Editing an antibody Fv against an archaeal RelE/StbE toxin

Target, a RelE/StbE replicon stabilization toxin from Archaeoglobaceae: MKIYLDRDAAKQVKKLKEDERSRILRRIKALEVDPFLGKKLKGRENTYSLRVGKFRAIYEIHADRDEIWVLKIDLRSRVYDRI

Starting Fv: VH: QVQLPESGPRLVKPSETLSLTCSVSGESINRPRAIWTWIRQHPGKGLEWIGNIRYNGITNYSPSLKTRLTISIDTSKNQFYLRLNSATAADTAVYYCARMLFYYDVDYRSYSFEPVWGQGTTVTVSS VL: DIVMTQSPLSLPVTPGEPASISCRSSQSLVDSNGDNDVDWYLQKPGQSPQLLIYLTSERFSGVPDRFSGSGSGTYFTLKISRVEAEDVGVYYCMQDLQGPWTFGQGTKVEIK

Co-folded model of the target and the binder:
């Protein structure tokens, strides 16, 4: 599956320190091989949460387009409140 | 190549409904992260955002047009539509459809903003 | 509604010289991520608008490096380091921080 970061996630990654950004992008790229690495979120279709250190990435699987879209990356304590 | 031709009547009488179709070719309109957009440009004036729709029918409308405006989508026909009721001379404009799509490509490590604009169609509202 | 005000509205230029267009917003355009949500478009005569700059300073693919954007908060600038004949047209700033998305009035750039 091809992996894209949506506008908000892309902006959030842009502002991270280089070591954090590299770690997060590496973890996100692992979804290419295993799209179900994250935990499914209740109440949202095809939406998952992936833990990356102190951060959490929210992503959607669009199997009909062979795409994964990362919607948000934030501190774990705040990510769920804003979806 | 993705293309967004606009079509519909080029002359509309006052009080009638202005109706336009945007036909999407080169990709499926069923693209959850794309924003299917209508924008117009009055003669000799600037650009005005009308509204947009997502593949699942969720819309956002310009407040100044909201009471007369309907934007709809038909994913089976790969089209989205503009209806503006009770047309007046003030609705005379060039109408554009556009796809707005912003993302970061993880493989290329680059940002992409992929706007695609139609060529525009002139609609005249006149007796 | 966020009002975008461009200056100047008409900008006659001599080829090879720099040009600068400003855009002021009625309220801050800083989003929750700390980015300024301002885009710049060029509409060449008889054409659809084309994207030049997004997120204040990010150059769109294929846009020459003589175009640059800057600014923050409520004041934003598009600069052309050396104007070329192909740069004529109407330039628009746009905000997409919140709906309705709004454009500046446009700045007509023409060769004098």
């Amino acid at each position: 599956m091809k992996i894209y970061l949506d506008r908000d996630a892309a902006k959030q990654v842009k502002k991270l320190k280089e070591d954090e950004r590299s770690r997060i992008l590496r973890r996100i790229k692992a979804l290419e091989v295993d799209p179900f690495l994250g935990k499914k979120l209740k109440g949202r279709e095809n939406t998952y949460s992936l833990r990356v250190g102190k951060f959490r990435a929210i992503y959607e699987i669009h199997a009909d387009r062979d795409e994964i879209w990362v919607l948000k990356i934030d501190l774990r304590s705040r990510v769920y409140d804003r979806i | 190549q993705v293309q967004l031709p606009e079509s519909g009547p080029r002359l509309v009488k006052p009080s009638e409904t202005l109706s336009l179709t945007c036909s999407v070719s080169g990709e499926s309109i069923n693209r959850p992260r794309a924003i299917w957009t209508w924008i117009r440009q009055h003669p000799g004036k600037g650009l005005e955002w009308i509204g947009n729709i997502r593949y699942n029918g969720i819309t956002n409308y310009s407040p100044s047009l909201k009471t007369r405006l309907t934007i709809s989508i038909d994913t089976s026909k790969n089209q989205f539509y503009l209806r503006l009721n009770s047309a007046t001379a003030a609705d005379t404009a060039v109408y554009y459809c556009a796809r707005m799509l912003f993302y970061y490509d993880v493989d290329y490590r680059s940002y992409s903003f992929e706007p695609v604009w139609g060529q525009g169609t002139t609609v005249t509202v006149s007796s | 509604d966020i009002v975008m005000t461009q200056s100047p509205l008409s900008l006659p230029v001599t080829p090879g010289e720099p040009a600068s267009i400003s855009c002021r917003s009625s309220q801050s355009l800083v989003d929750s991520n700390g980015d300024n949500d301002v885009d710049w478009y060029l509409q060449k005569p008889g054409q659809s608008p084309q994207l030049l700059i997004y997120l204040t300073s990010e150059r769109f693919s294929g846009v020459p490096d003589r175009f640059s954007g800057s600014g923050s908060g409520t004041y934003f600038t598009l600069k052309i380091s050396r104007v070329e004949a192909e740069d004529v047209g109407v330039y628009y700033c746009m905000q997409d921080l919140q709906g309705p998305w709004t454009f500046g009035q446009g700045t007509k750039v023409e060769i004098k």

The site combined a strand surface (K2 to L5, E60, H62, E67, W69, L71) with helical residues, notably the basic R7, K11, K14 and K15. The heavy chain (HC) laid CDR-H3 along the strand at L5, while acidic light chain (LC) residues faced the basic patch. Numbering is sequential along each chain, and residues without an HC or LC label are the target's. Every structure and binding outcome here was computed, and none was measured.

The first mutant was HC Y104→R + HC D105→E + HC Y111→D + LC D35→G. HC Y104 had shared a backbone hydrogen bond with L5 and rested against L5, A10 and L25, while HC Y111 lay on A10 and K14. HC D105 and LC D35 had formed salt bridges with K2 and K15. Predicted affinity fell sharply from the start, and no reliable pose emerged. Putting charges in place of rings on a partly nonpolar surface was a plausible cause, though no edit was isolated.

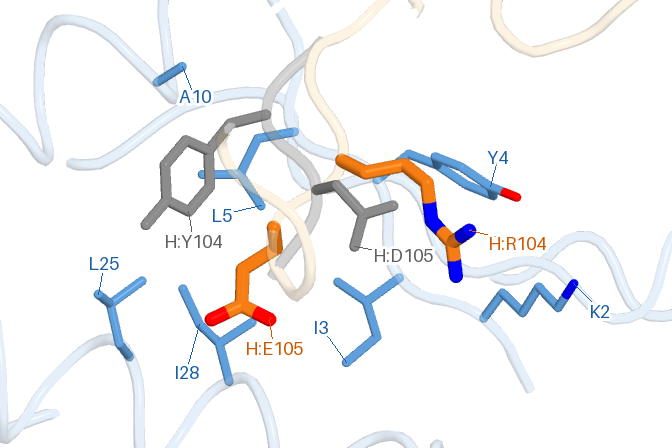
HC Y104→R and HC D105→E near K2, L5, A10 and L25, with old side chains in gray, new ones in orange and target residues in blue. Here and below, any dashes link polar atoms that lie close in one sampled model; the text follows the consensus of the predictions, so the two can differ.

Next came HC R54→Y + HC Y104→F + LC N33→Y + LC D35→E. HC R54 had no stable contact, and HC Y104 sat against L5, A10 and L25. LC N33 had hydrogen-bonded to Q12, and LC D35 had paired with K15. This mutant was expected to be a stronger binder and became the running best. HC F104 kept the tyrosine's contacts, LC Y33 spread over D8, K11, Q12 and K15, and LC E35 paired with K14. HC Y54 stayed clear of the target. Broader coverage of the helix or a less polar ring beside L25 may have helped.

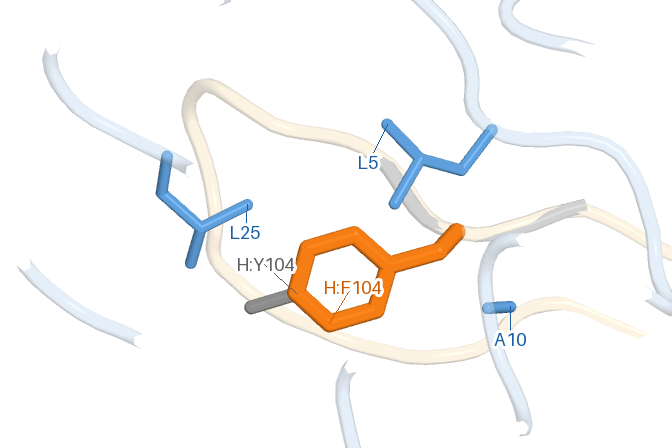
HC Y104→F beside L5, A10 and L25.

LC Y33→T replaced the ring lying across D8, K11, Q12 and K15. Predicted affinity was about level, and the running best stood. Threonine reached only K11 and Q12, so the ring's wider spread seemed dispensable.

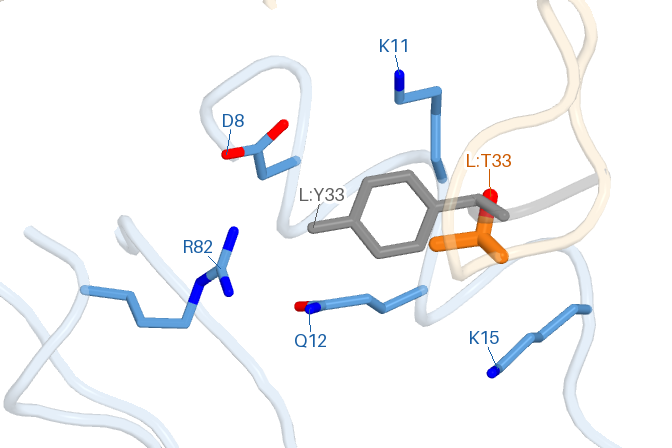
LC Y33→T with D8, K11, Q12 and K15.

In HC L101→Y + HC Y103→E + HC F104→A + LC D37→Y, the old residues had grazed W69 (HC L101), lain against Y4 and W69 (HC Y103), covered L5, A10 and L25 (HC F104), and bridged R7 and K11 (LC D37). The result was expected to be a much weaker binder and was dropped. It had no dependable pose, perhaps because aromatic packing and charge pairing were removed together.

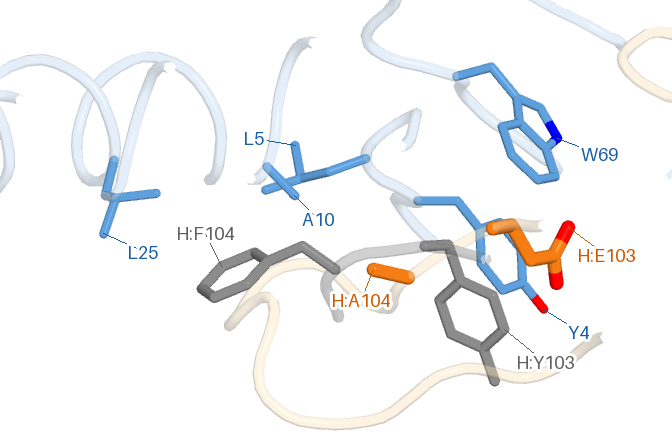
HC F104→A and HC Y103→E near Y4, L5, A10, L25 and W69.

HC D105→K + LC Y33→S + LC D37→P + LC E58→G followed. HC D105 had paired with K2 and LC D37 with R7 and K11. LC Y33 had covered the helix around Q12, and LC E58 had only brushed K14. Predicted affinity fell far below the running best. The pose moved, the salt bridges at the edited positions vanished, and HC D107 also lost K2 and K29. Stripping acids from a binder facing so many basic side chains probably contributed.

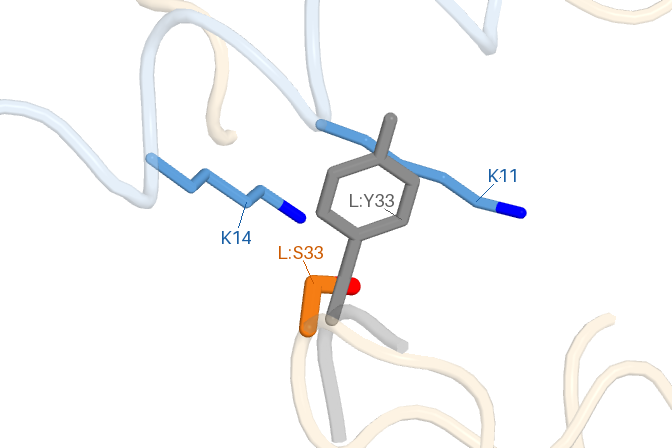
LC Y33→S near K11 and K14, with the old binder overlaid on the new pose.

HC F102→E + HC Y103→V + LC G34→D altered the rings resting on R7 and on Y4 and W69, along with a glycine that skimmed K15. Predicted affinity fell, and the edits were set aside. HC E102 gained a salt bridge and a backbone hydrogen bond with R7, and HC V103 still touched Y4 and W69. However, the pose shifted and HC F104 no longer packed against L5, which may have outweighed the new bonds.

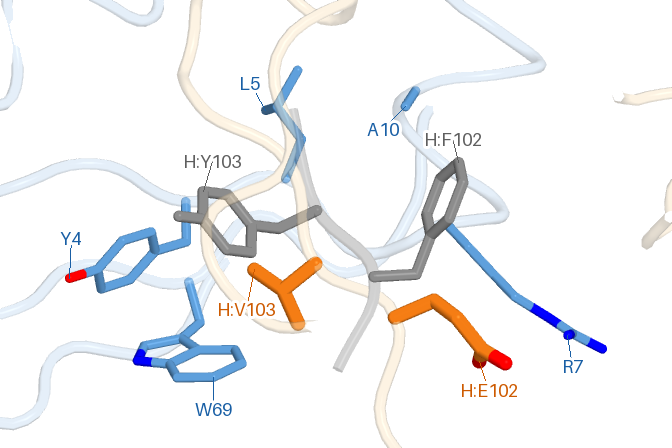
HC Y103→V and HC F102→E with Y4, R7 and W69.

HC F104→Y + LC Y33→D changed the ring on L5, A10 and L25 and the ring spanning D8, K11, Q12 and K15. A far weaker binder was expected, so neither edit was kept. HC Y104 held its backbone bond but lost L25, and LC D33 touched only K15. The starting design had accommodated HC Y104, so the aspartate, possibly repelled by D8, was a reasonable but unproven suspect.

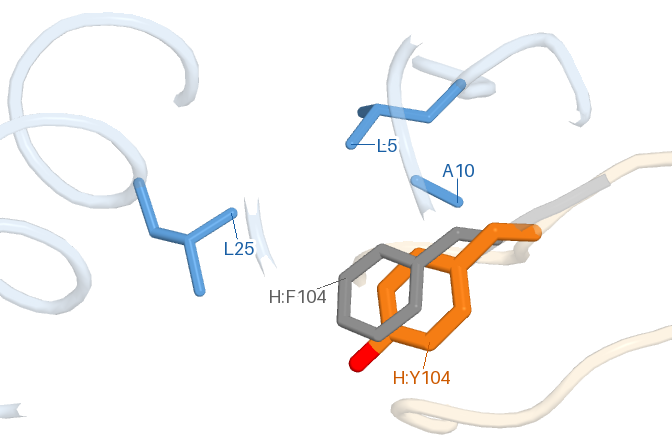
HC F104→Y beside L5, A10 and L25.

LC F60→A shortened a CDR-L2 residue that made no lasting target contact. Predicted affinity rose, making this the running best. The alanine did not reach the target either, although HC R31 gained a salt bridge with E67 and HC R109 settled against L25. The effect was presumably indirect, and the contacts did not reveal how it arose.

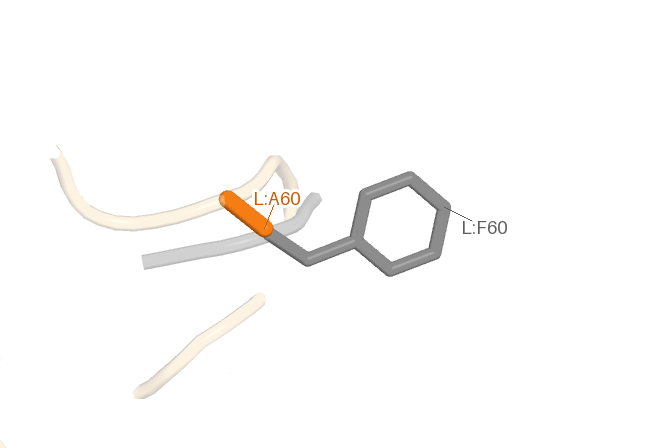
LC F60→A, with no target residue close enough to draw.

The next mutant was HC Y111→K + LC D31→G + LC E58→V. HC Y111 had rested on A10 and K14 and hydrogen-bonded to the K14 backbone, while LC D31 and LC E58 had paired with K11 and K14. Predicted affinity fell steeply, and the mutant, which could not be placed with confidence, was discarded. All the edits made the binder more positive opposite the target's lysines, a likely mismatch.

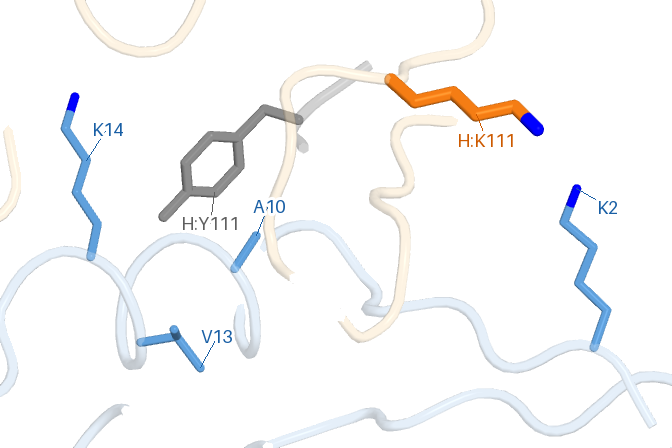
HC Y111→K near A10, V13 and K14.

HC R33→G + HC I35→S removed an arginine that had paired with D6 and leaned on W69 and L71, plus an isoleucine with no steady contact. The mutant was expected to be a stronger binder and took over as the running best. HC G33 only grazed W69, but HC R31 now reached W69, HC P32 met L71 and HC Y55 hydrogen-bonded to E60. Less bulk may have let the neighbors settle onto the strands, offsetting the lost salt bridges at D6 and between LC E58 and K14.

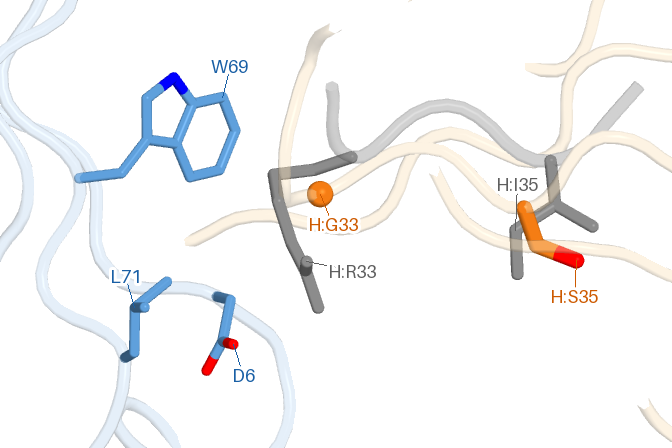
HC R33→G and HC I35→S with D6, W69 and L71.

HC F102→W enlarged the ring lying against R7. Predicted affinity hardly moved, and the phenylalanine was retained. Tryptophan made the same contact, suggesting that either ring could cover the arginine.

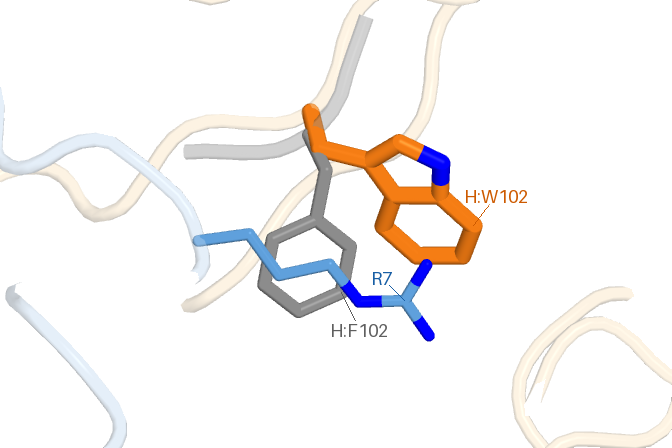
HC F102→W beside R7.

HC R31→L + HC R109→Q + LC P100→T came next. HC R31 had touched R65 and W69 and paired with E67, but its charge lay close to that of R65. HC R109 had skimmed L25, and LC P100 had no stable contact. Predicted affinity rose, and all three edits entered the running best. HC L31 kept the packing on R65 and W69, and LC S32 gained a backbone hydrogen bond to K15, while the other edited positions stayed peripheral. Relief of the repulsion with R65 may have been worth more than the E67 salt bridge, though leucine was not tried alone.

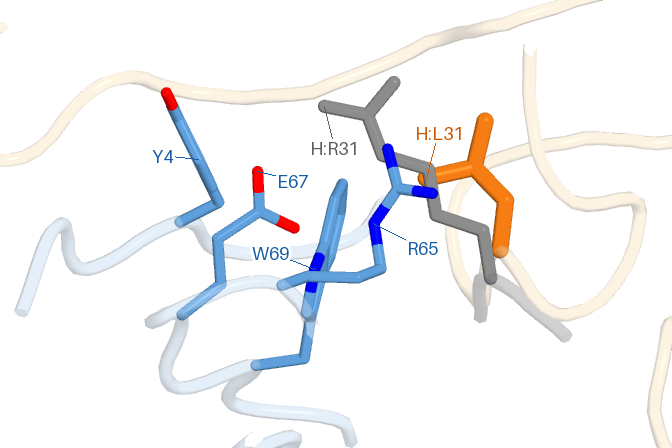
HC R31→L with R65, E67 and W69.

HC F104→P + LC S32→T targeted the residue backbone-bonded to L5 and resting on L5 and A10, and the serine bonded to K15. This was expected to be a much weaker binder and went no further. Proline kept a backbone bond to L5 but packed only on A10, and LC T32 merely brushed K15. The pose shifted, taking HC L31 off R65 and W69. Loss of the ring or stiffening of the loop could have been responsible.

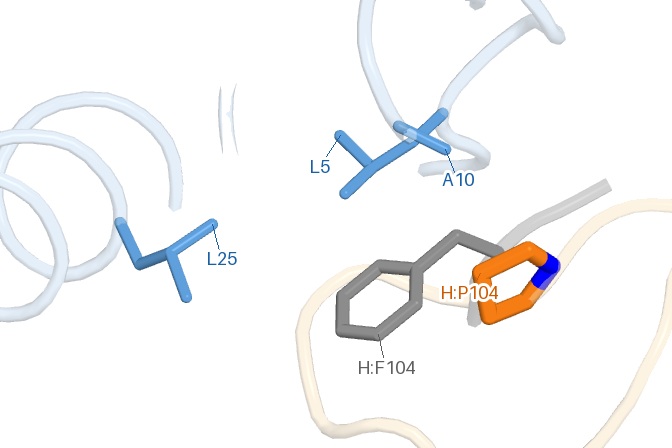
HC F104→P near L5, A10 and L25.

HC G33→F + HC D107→Y changed the glycine at the edge of W69 and an aspartate that paired with K29 while sitting close to the like-charged E32. Predicted affinity fell heavily, leaving the running best in place. HC F33 spread across Y4, L5, D6, W69, V70 and L71, but HC Y103 lost W69, HC L31 lost R65, and HC Y107 found no steady partner. The new ring seemed to displace its neighbors, and the missing K29 salt bridge may have added to the cost.

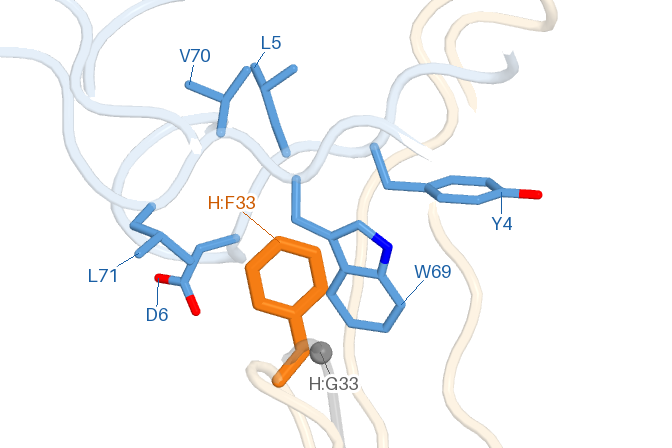
HC G33→F among Y4, L5, D6, W69, V70 and L71.

HC F104→I exchanged the ring on L5 and A10, at the residue backbone-bonded to L5, for a branched side chain. A much weaker binder was expected, and the edit was rejected. Isoleucine touched I3, L5, L25 and I28, but left A10 and moved its backbone bond to I3. LC S32 also lost its bond to K15. Hydrophobicity alone was apparently not enough, and the aromatic shape probably helped keep the loop in register.

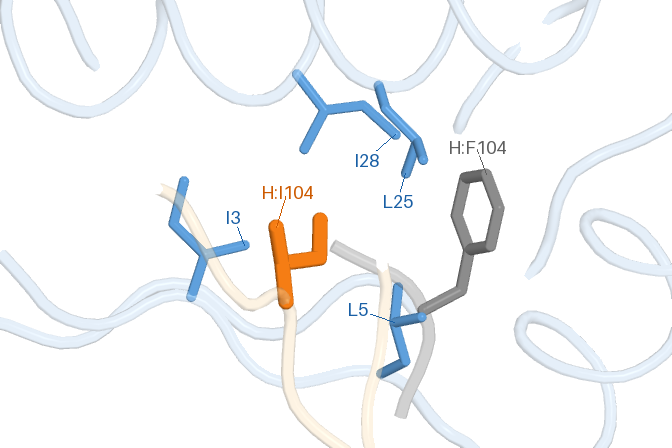
HC F104→I with I3, L5, L25 and I28, with the old binder overlaid on the new pose.

The best design overall carried HC R31→L + R33→G + I35→S + R54→Y + Y104→F + R109→Q and LC N33→Y + D35→E + F60→A + P100→T. Its interface was modelled confidently, and it was expected to be a far stronger binder than the start.

Final Fv: VH: QVQLPESGPRLVKPSETLSLTCSVSGESINLPGASWTWIRQHPGKGLEWIGNIYYNGITNYSPSLKTRLTISIDTSKNQFYLRLNSATAADTAVYYCARMLFYFDVDYQSYSFEPVWGQGTTVTVSS VL: DIVMTQSPLSLPVTPGEPASISCRSSQSLVDSYGENDVDWYLQKPGQSPQLLIYLTSERASGVPDRFSGSGSGTYFTLKISRVEAEDVGVYYCMQDLQGTWTFGQGTKVEIK

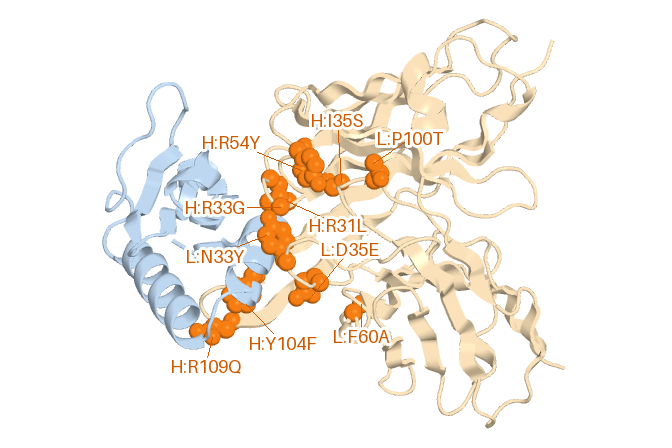
The final complex, with the target in pale blue, the binder in pale orange and side chains that differ from the start as orange spheres.

The predictions favored a CDR-H3 lying along the target's strand, with backbone bonds from HC F104 to L5 and HC V106 to I3. The clearest side-chain requirement was an aromatic ring at HC 104, over L5 and A10. Rings were also retained at HC 103 against Y4 and W69, HC 111 against A10 and K14, and HC 102 against R7, where phenylalanine and tryptophan did equally well.

Around that core, the favored designs met basic residues with acids: HC D105 at K2, HC D107 at K29, LC D31 at K11, LC D37 at R7 and K11, and LC E35 at K14. They also had a neutral, nonpolar HC 31 beside R65, a small HC 33 with HC Y55 reaching E60, and a neutral LC 33, either tyrosine or threonine. Most of these preferences came from combined edits and were therefore less certain. The predictions argued against replacing the core rings with charged or smaller residues, removing acids opposite the lysines, and adding contacts at the expense of the CDR-H3 register.